Interviewer: What is the target, and what are we starting from? I have these two sequences.
Target: MNKIFEDIELRTDLVKVTMKSVPDKPGTASLIFSSLGEAGFNVETIAQTSTTREHCDIAFTVKADEIEKVLAHLKEKLTAIKAADILVDRNVAMISIFGKELAHTPGIAGKVFSILAKRGINIEMISASLTVLSCLVPKDRAEDAVRAIKTEIESI
Starting binder: SLVEELAKRFNINASFAKFSSGGKEVPVSLRLESKDGKHKYVFTARFPAEELKKILNSGDAEKFAEFLLRQAESSSENREELEEFLRRS

Structure prediction before any mutation:
């Protein structure tokens, strides 16, 4: 096994939480992130979409075994945000590609997206840092996604 | 500059939903975390999808972070929030 395949990780212990129709303001994501962090919850990713001119949806991932506490926290401490609904999606997994040599090889992001698209595997969220490229995908497609990525990257 | 100082002092993570087939801009959440983990901040800025794809695929993580911060600070509101965060941290 070369080092490239040892630098790909699959996490299946996450859920995606979506707060529907929250204020589309610069501070909303920061408020959610800070409040959860202060309560001791790790938010692995957070992303926003626009649904209207003044409102958006904000999605984030947390550990599945913390979800009931997270939901209670949102209902008790973040009522001022006035989300129209809070949705939980347990059918998510995160594929992470670690290390500058792999995660930021020129063209690697596009290659990963192409591999998953070829297999019909939806990418729900993308996260990138100095050393990690991550994709959130449906949990029931995650093992196929990892196999496809490993196979195609190895043939390079 | 504000961008150079932030990039020097903080680890930066960018998160976003999939590229919209009909949309030209993507909201991106930028997470800034001090190297010691004591100071964390998340804010959202909108980016042209084509430019985001291009810089992500370039393989230059440092230019990726710098691009995101420079685009974000083009809004005076975001710049003020980033300046306040830097002063507090």
């Amino acid at each position: 096994m070369n080092k490239i395949f040892e630098d790909i990780e699959l996490r299946t212990d996450l859920v995606k939480v979506t707060m529907k129709s929250v204020p589309d303001k610069p501070g909303t994501a920061s408020l959610i992130f800070s409040s959860l962090g202060e309560a001791g919850f790790n938010v692995e990713t957070i992303a926003q979409t626009s649904t209207t001119r003044e409102h958006c949806d904000i999605a984030f991932t947390v550990k599945a075994d913390e979800i009931e506490k997270v939901l209670a926290h949102l209902k008790e401490k973040l009522t001022a945000i006035k989300a129209a609904d809070i949705l939980v999606d347990r059918n998510v997994a995160m594929i992470s590609i670690f290390g500058k040599e792999l995660a930021h090889t020129p063209g690697i992001a596009g290659k990963v997206f192409s591999i998953l698209a070829k297999r019909g595997i939806n990418i729900e969220m993308i996260s990138a840092s100095l050393t990690v490229l991550s994709c959130l995908v449906p949990k029931d497609r995650a093992e196929d996604a990892v196999r496809a990525i490993k196979t195609e990257i190895e043939s390079i | 500059s504000l961008v150079e100082e932030l990039a020097k002092r903080f680890n930066i993570n960018a998160s976003f939903a999939k590229f919209s087939s009909g949309g030209k801009e993507v909201p991106v959440s930028l997470r800034l975390e001090s190297k010691d983990g004591k100071h964390k901040y998340v804010f959202t800025a909108r980016f042209p999808a084509e430019e985001l794809k291009k810089i992500l695929n370039s393989g230059d993580a440092e230019k990726f972070a710098e691009f995101l911060l420079r685009q974000a600070e083009s809004s005076s509101e975001n710049r003020e929030e980033l300046e306040e965060f830097l002063r507090r941290s």

Designer: The target is a bacterial aspartate kinase, possibly just one domain of it. This enzyme catalyses the first step in making lysine, threonine and methionine from aspartate. The binder is a minibinder of 89 residues.

The site on the target combines two helical stretches, around Ala29 to Phe33 and Ile108 to Phe113, with two strands, Glu44 to Thr49 and Glu124 to Ala128, and the loops beside them. Much of it is greasy, with polar backbone exposed along the strand edges and at Gly107. Everything said here about binding rests on computed structure models, not on measurements.

Interviewer: Take N13H/N57G first. In the parent, binder Asn13 on strand 1 hydrogen-bonds target Ser127. Binder Asn57 on helix 2 pairs backbone to backbone with target Gly107, leans on it, and bonds the backbone of Gly110 through its side chain. Is this a gain-of-binding mutant?

Designer: No, it is predicted to lose binding, so the parent stays. His13 now rests on target Ser129 without the bond to Ser127, and Gly57 only grazes Gly107. Glycine has no side chain to replace asparagine's bond, which probably hurts, but the two edits can't be separated.

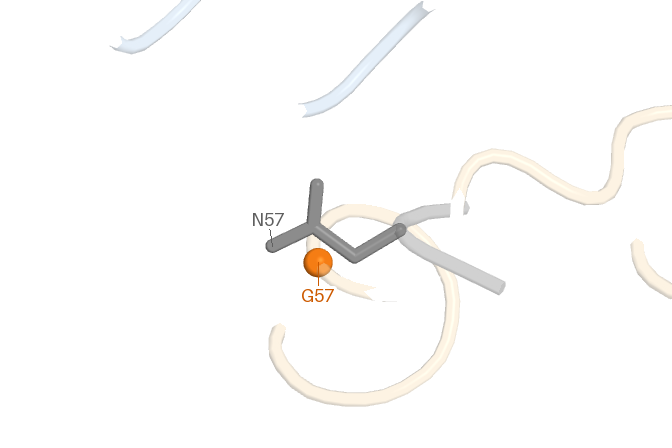
Binder edit N57G, with the old side chain in gray, the new one in orange and the target in blue; no target residue is close enough to be drawn. In every panel, a dashed line is a polar contact in that particular model; only those that persist from model to model count as bonds in the text.

Interviewer: Next, N78Q, on helix 4. Asn78 makes no steady contact with the target. Does binding get better or worse?

Designer: Worse, by the prediction, and the parent is kept. Gln78 does reach target Pro26, but elsewhere binder Phe64 loses its contact with target Ala128. Whether that loss matters is unclear; the contacts alone don't explain the decline.

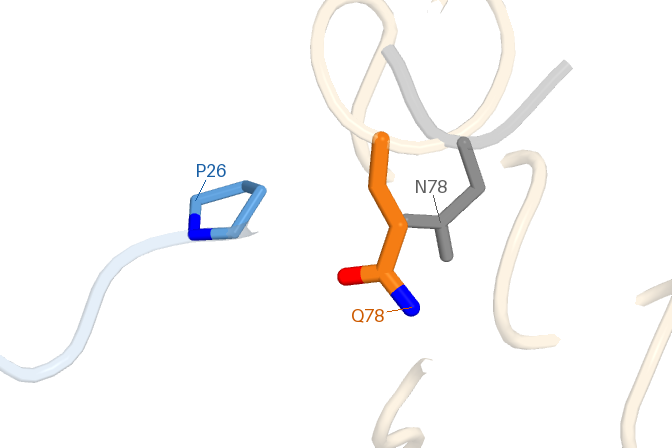
Binder edit N78Q beside target residue Pro26.

Interviewer: Now V42F. Val42 sits on strand 3, against target Ala29 and Phe33. A verdict on the consequence?

Designer: Decline, as modelled; the parent stands. Phe42 touches more of the target, adding Ser30 and Ile46 to the old pair. Yet binder Lys40 comes away from Phe33, and binder Leu56 from Phe113. The ring may simply be too bulky here, displacing its neighbours.

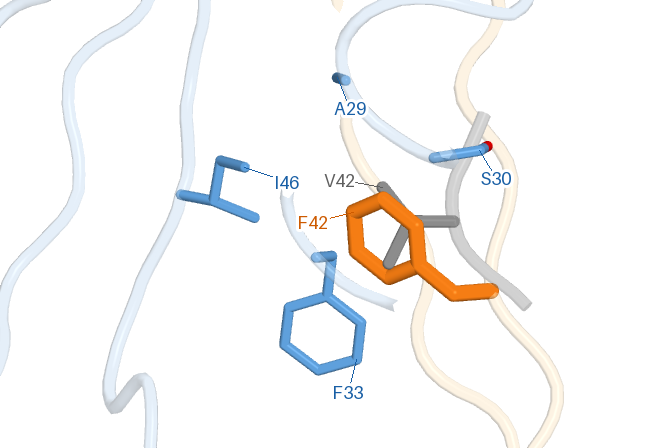
Binder edit V42F among target residues Ala29, Ser30, Phe33 and Ile46.

Interviewer: Then F16Y/A17V. Phe16, on strand 1, pairs through its backbone with target Ile126 and covers it with its ring. Ala17, just after, touches target Thr49. How would a binder carrying both fare against the parent?

Designer: Likely much worse, so neither edit is carried forward. Tyr16 and Val17 keep all those contacts, and binder Ser29 even gains a side-chain bond to the backbone of target Gln48. The contact picture doesn't account for so large a predicted drop, nor does it say which edit is to blame.

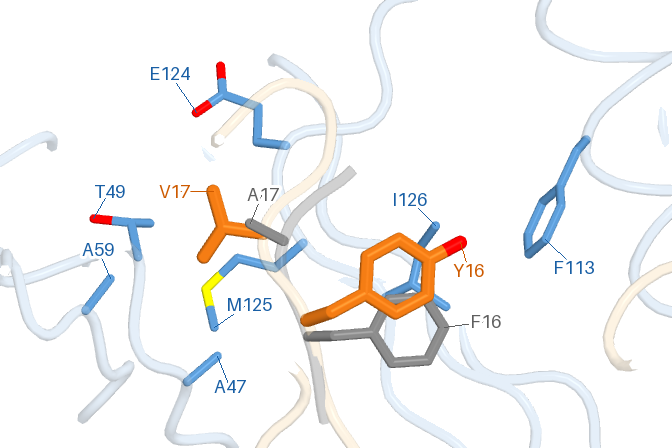
Binder edits F16Y and A17V beside target residues including Thr49, Phe113 and Ile126.

Interviewer: Same position, different partner: F16M/F19L. Phe16 is as before, and Phe19, in the following loop, grazes target Phe113 and Ile126. What happens to the bound state?

Designer: It is predicted to be destabilised, and the parent remains. Met16 keeps both its backbone bond and its contact with Ile126, while Leu19 has no steady contact left. Leucine is smaller than phenylalanine and probably covers less, though Met16 may share the blame.

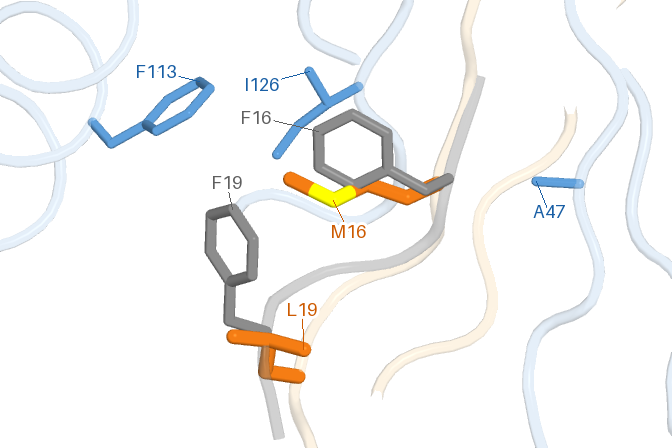
Binder edits F16M and F19L near target residues Ala47, Phe113 and Ile126.

Interviewer: What about P27A/E81R? Pro27 on strand 2 sits against target Gln48, and Glu81 on helix 4 grazes target Pro26 and Gly27. Is the mutant worth pursuing?

Designer: No, it is expected to bind worse, and the parent is unchanged. Ala27 still touches Gln48, and the side chain of Arg81 gains a hydrogen bond to the backbone of Pro26. That extra bond evidently doesn't make up for whatever is lost, and the contacts don't show what that is.

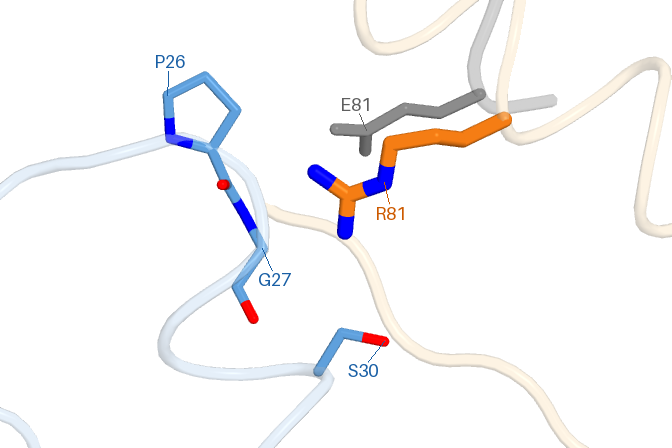
Binder edit E81R beside target residues Pro26, Gly27 and Ser30.

Interviewer: P27I/N57T returns to two familiar positions. Pro27 touches Gln48, and Asn57 has its bonds to Gly107 and Gly110. Does this pair gain binding?

Designer: No, the prediction is a large loss, and the parent holds. Ile27 reaches target Ser50 as well as Gln48, but Thr57 only grazes Gly107, with both of Asn57's hydrogen bonds gone. Binder Ser15 also lets go of target Ser127. Threonine's shorter side chain may not reach as asparagine's does, though Ile27 could contribute too.

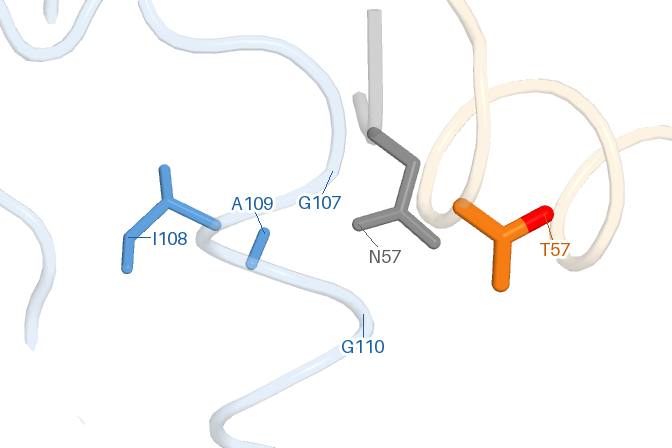
Binder edit N57T near target residues Gly107, Ile108, Ala109 and Gly110.

Interviewer: A65L is a single edit on helix 3, where Ala65 has no steady target contact. Better or worse?

Designer: Better, according to the model, so A65L is carried forward into a new parent. Leu65 settles on target Ser129 and Leu130, and binder Val3 joins it on Leu130. There are costs, such as the bond from binder Arg31 to the backbone of target Val43. The likely reason for the gain is that a larger greasy side chain covers surface alanine left open.

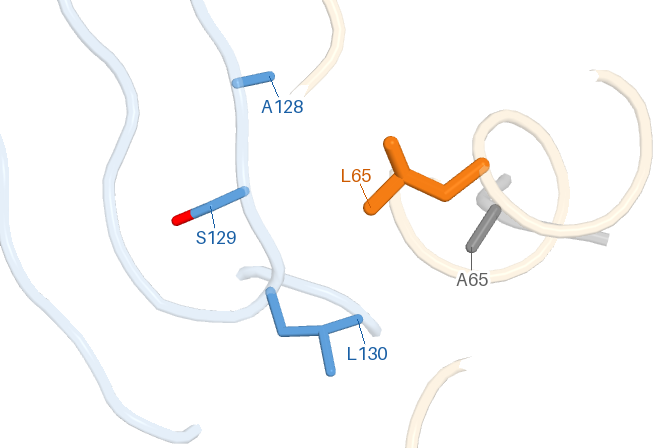
Binder edit A65L against target residues Ala128, Ser129 and Leu130.

Interviewer: On that parent, A17P. Ala17 still touches target Thr49. One word again?

Designer: None: binding is predicted to be about the same, and the parent keeps its alanine. Pro17 holds the contact with Thr49. Binder Phe16 picks up target Phe113, and Arg31 recovers its bond to Val43, but these gains bring no predicted benefit.

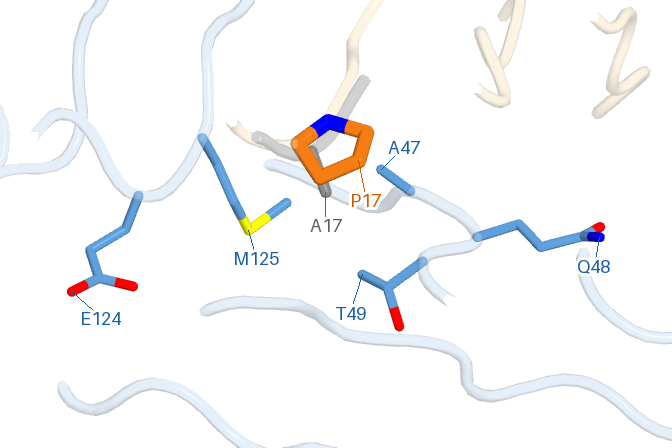
Binder edit A17P beside target residues Ala47, Gln48, Thr49, Glu124 and Met125.

Interviewer: A larger change: A14E/P27V/Y41L/T44A. Ala14 on strand 1 pairs backbone to backbone with target Ala128, and Pro27 touches Gln48. On strand 3, Tyr41 grazes target Ser30 and Phe33, and Thr44 grazes Gln48. How does this mutant compare with the parent?

Designer: Likely far worse, and the parent stays. The model doesn't settle on a trustworthy arrangement, so there are no new contacts to interpret. A charged glutamate in place of small, neutral Ala14 is one possible culprit, but four edits arrive together and none can be singled out.

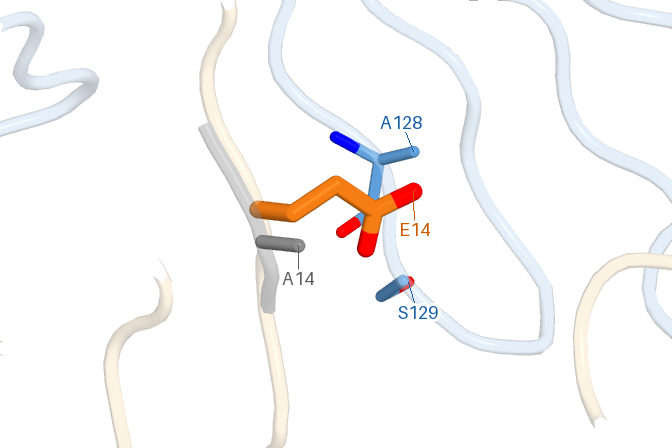
Binder edit A14E beside target residues Ala128 and Ser129.

Interviewer: I12V/L56Y, then. Ile12 on strand 1 grazes target Ala128 and Ser129. Leu56 on helix 2 has a backbone bond with Gly110 and rests on Phe113. What is the impact on the bound state?

Designer: It is predicted to be essentially unaltered, and the parent is retained. Tyr56 keeps the backbone bond and touches both Gly110 and Phe113, while Val12 still only grazes the target. An aromatic ring can plausibly stand in for leucine against Phe113.

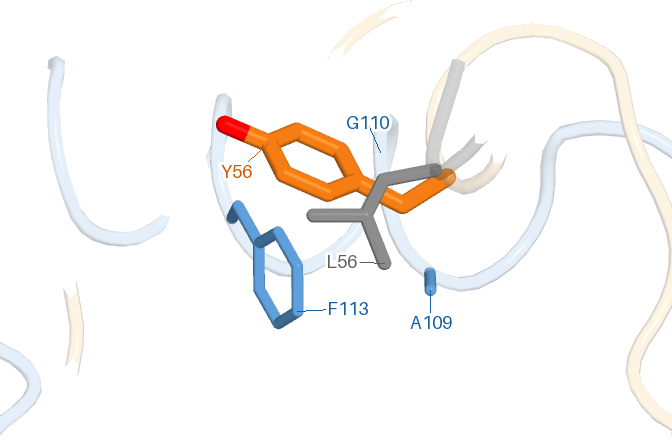
Binder edit L56Y against target residues Ala109, Gly110 and Phe113.

Interviewer: And S58E by itself? Ser58 on helix 2 grazes target Pro106 and Gly107. Worth pursuing for binding?

Designer: Not on its own; predicted binding is unchanged, and the parent keeps Ser58. Glu58 grazes the same two residues. With so little contact before or after, the side chain probably matters little here.

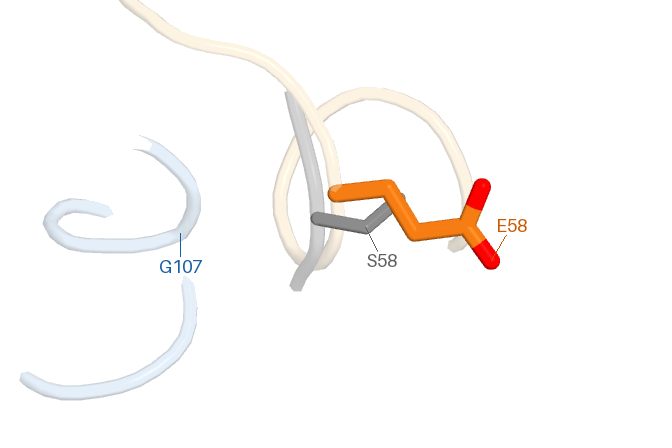
Binder edit S58E near target residue Gly107.

Interviewer: Consider F16D/K38E. Phe16 still pairs with and covers Ile126, and Lys38, in a loop, grazes target Gly37 and Glu38. Does it gain binding?

Designer: No, a large loss is predicted, and the parent remains. Asp16 keeps the backbone bond and some contact with Ile126, while Glu38 has no steady contact. A charged side chain is a poor match for greasy Ile126, which may explain much of the drop, though K38E can't be excluded.

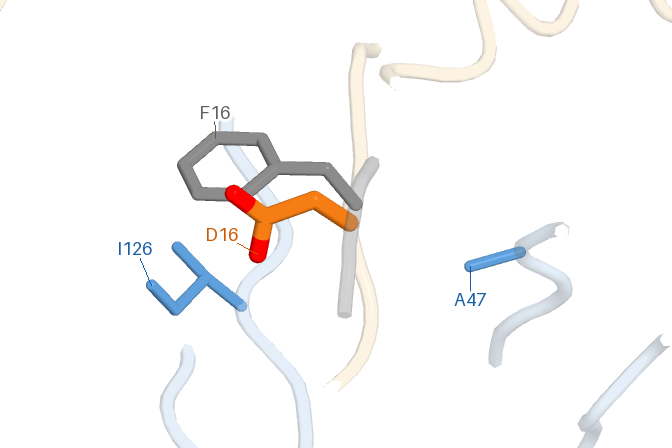
Binder edit F16D beside target residues Ala47 and Ile126.

Interviewer: Back to strand 3 with V42L/A45V. In this parent, Val42 touches Ala29, Ser30 and Phe33, and Ala45 has no steady contact. Better or worse?

Designer: Better, the prediction says, and both edits go into the new parent. Leu42 adds target Ile46 to those three, and its backbone bonds Ser30. Binder Ser29 and Arg31 also gain side-chain bonds to the backbones of Ile46 and Val43, though Lys40 leaves Phe33. Leucine may fill the greasy patch without a ring's bulk. Val45 still touches nothing steadily, but its share is untested.

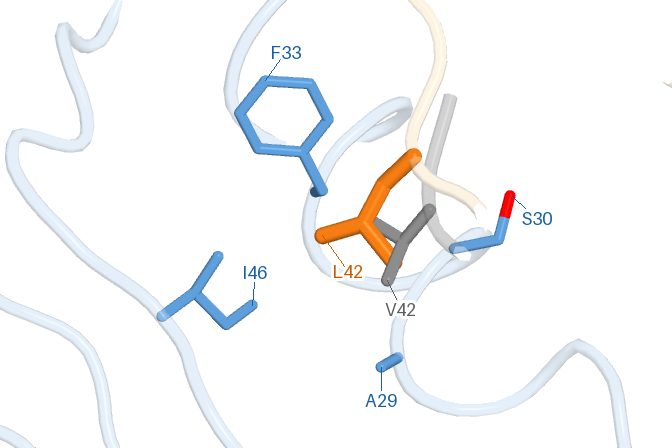
Binder edit V42L among target residues Ala29, Ser30, Phe33 and Ile46.

Interviewer: I12A/E62L on this parent. Ile12 grazes target Ala128, Ser129 and Leu130. Glu62 on helix 3 pairs through its backbone with Ala103, touches Ala103 and His104, and hydrogen-bonds His104. The consequence?

Designer: Decline, as predicted, so the parent stands. Leu62 keeps the backbone bond and moves onto Leu130, but the bond to His104 is gone. Leucine's side chain can't form hydrogen bonds, a plausible cause, though I12A came along with it.

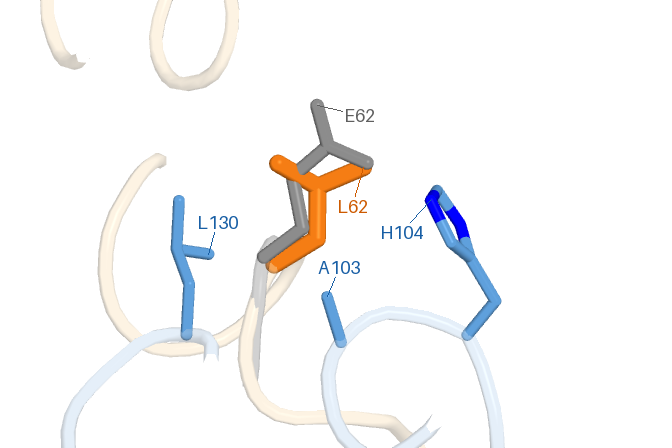
Binder edit E62L near target residues Ala103, His104 and Leu130.

Interviewer: Now four together: K18Y/N57G/S58E/A61L. Lys18, after strand 1, has a backbone bond with Glu124. Asn57 now merely grazes Gly107 and Gly110, and Ser58 grazes Pro106 and Gly107. Ala61 on helix 3 has a backbone bond with Ala103. How would this mutant fare?

Designer: Likely better than the parent, so all four are carried forward. Tyr18 covers Ile126, Leu61 covers target Leu102, and binder Glu62 gains Leu130. Gly57 and Glu58 graze what their predecessors did. The backbone bonds at 18 and 61 are lost, so added greasy contact may be what pays, but no single edit earns the credit.

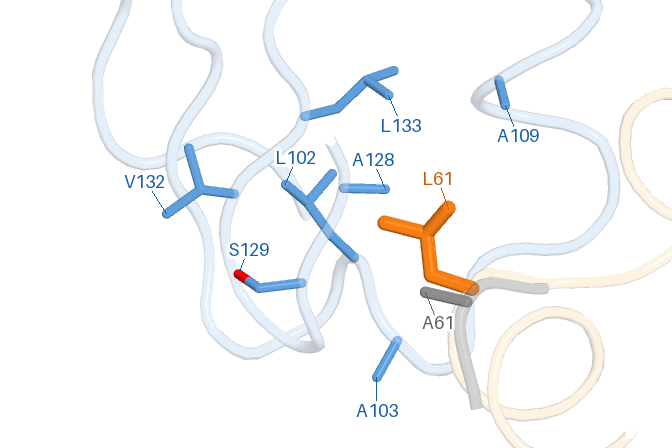
Binder edit A61L near target residues including Leu102, Ala103, Val132 and Leu133.

Interviewer: And I12L/D60T? Ile12 grazes Ala128 and Ser129, while Asp60, in the loop before helix 3, touches Ala103, His104 and Thr105. What does it do to the bound state?

Designer: Nothing appreciable, by the prediction, so the parent is kept. Thr60 bonds the backbone of Ala103 through its side chain and touches His104 and Pro106, and Leu12 still only grazes. One set of loop contacts seems to replace another.

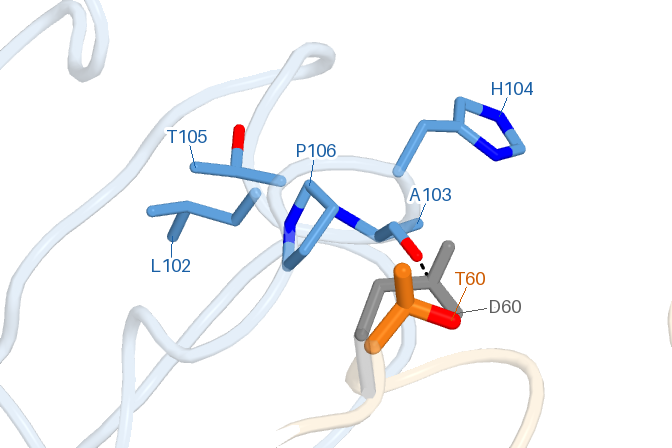
Binder edit D60T beside target residues Leu102, Ala103, His104, Thr105 and Pro106.

Interviewer: So which design comes out best overall?

Designer: The parent that carries A65L, V42L/A45V and K18Y/N57G/S58E/A61L. It is predicted to be far better than the starting binder, with a confidently modelled interface.
Final binder: SLVEELAKRFNINASFAYFSSGGKEVPVSLRLESKDGKHKYLFTVRFPAEELKKILGEGDLEKFLEFLLRQAESSSENREELEEFLRRS

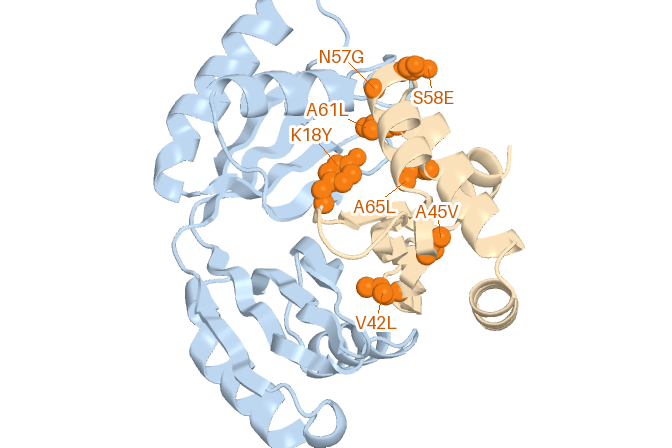
The whole final complex, with the target in pale blue, the binder in pale orange and the side chains that differ from the start as orange spheres.

Interviewer: What, then, does this target want from a binder?

Designer: The predictions favor greasy side chains of the right size on its greasy patches. The clearest case is position 65, where leucine alone improves on alanine by covering Ser129 and Leu130. At 42, leucine suits the patch of Ala29, Phe33 and Ile46, albeit tested alongside A45V, while phenylalanine alone does worse. Tyr18 over Ile126 and Leu61 over Leu102 look helpful, but only as part of a group.

Keep Phe16 on Ile126: tyrosine, methionine and aspartate all come out worse there, each with a companion edit. Keep Pro27 against Gln48 too, since alanine, isoleucine and valine appear only in mutants that decline. Glu62, with its bond to His104, also seems worth keeping.

Position 57 depends on context. Glycine and threonine appear in losing pairs while Asn57 is well bonded, yet glycine is accepted in a winning group once those bonds have gone. Positions 56, 58 and 60 look tolerant.

What to avoid is charge facing Ile126, probably charge at 14 as well, and excess bulk at 42. Nor should contacts simply be counted: N78Q and V42F both gain some, and both are predicted to bind worse.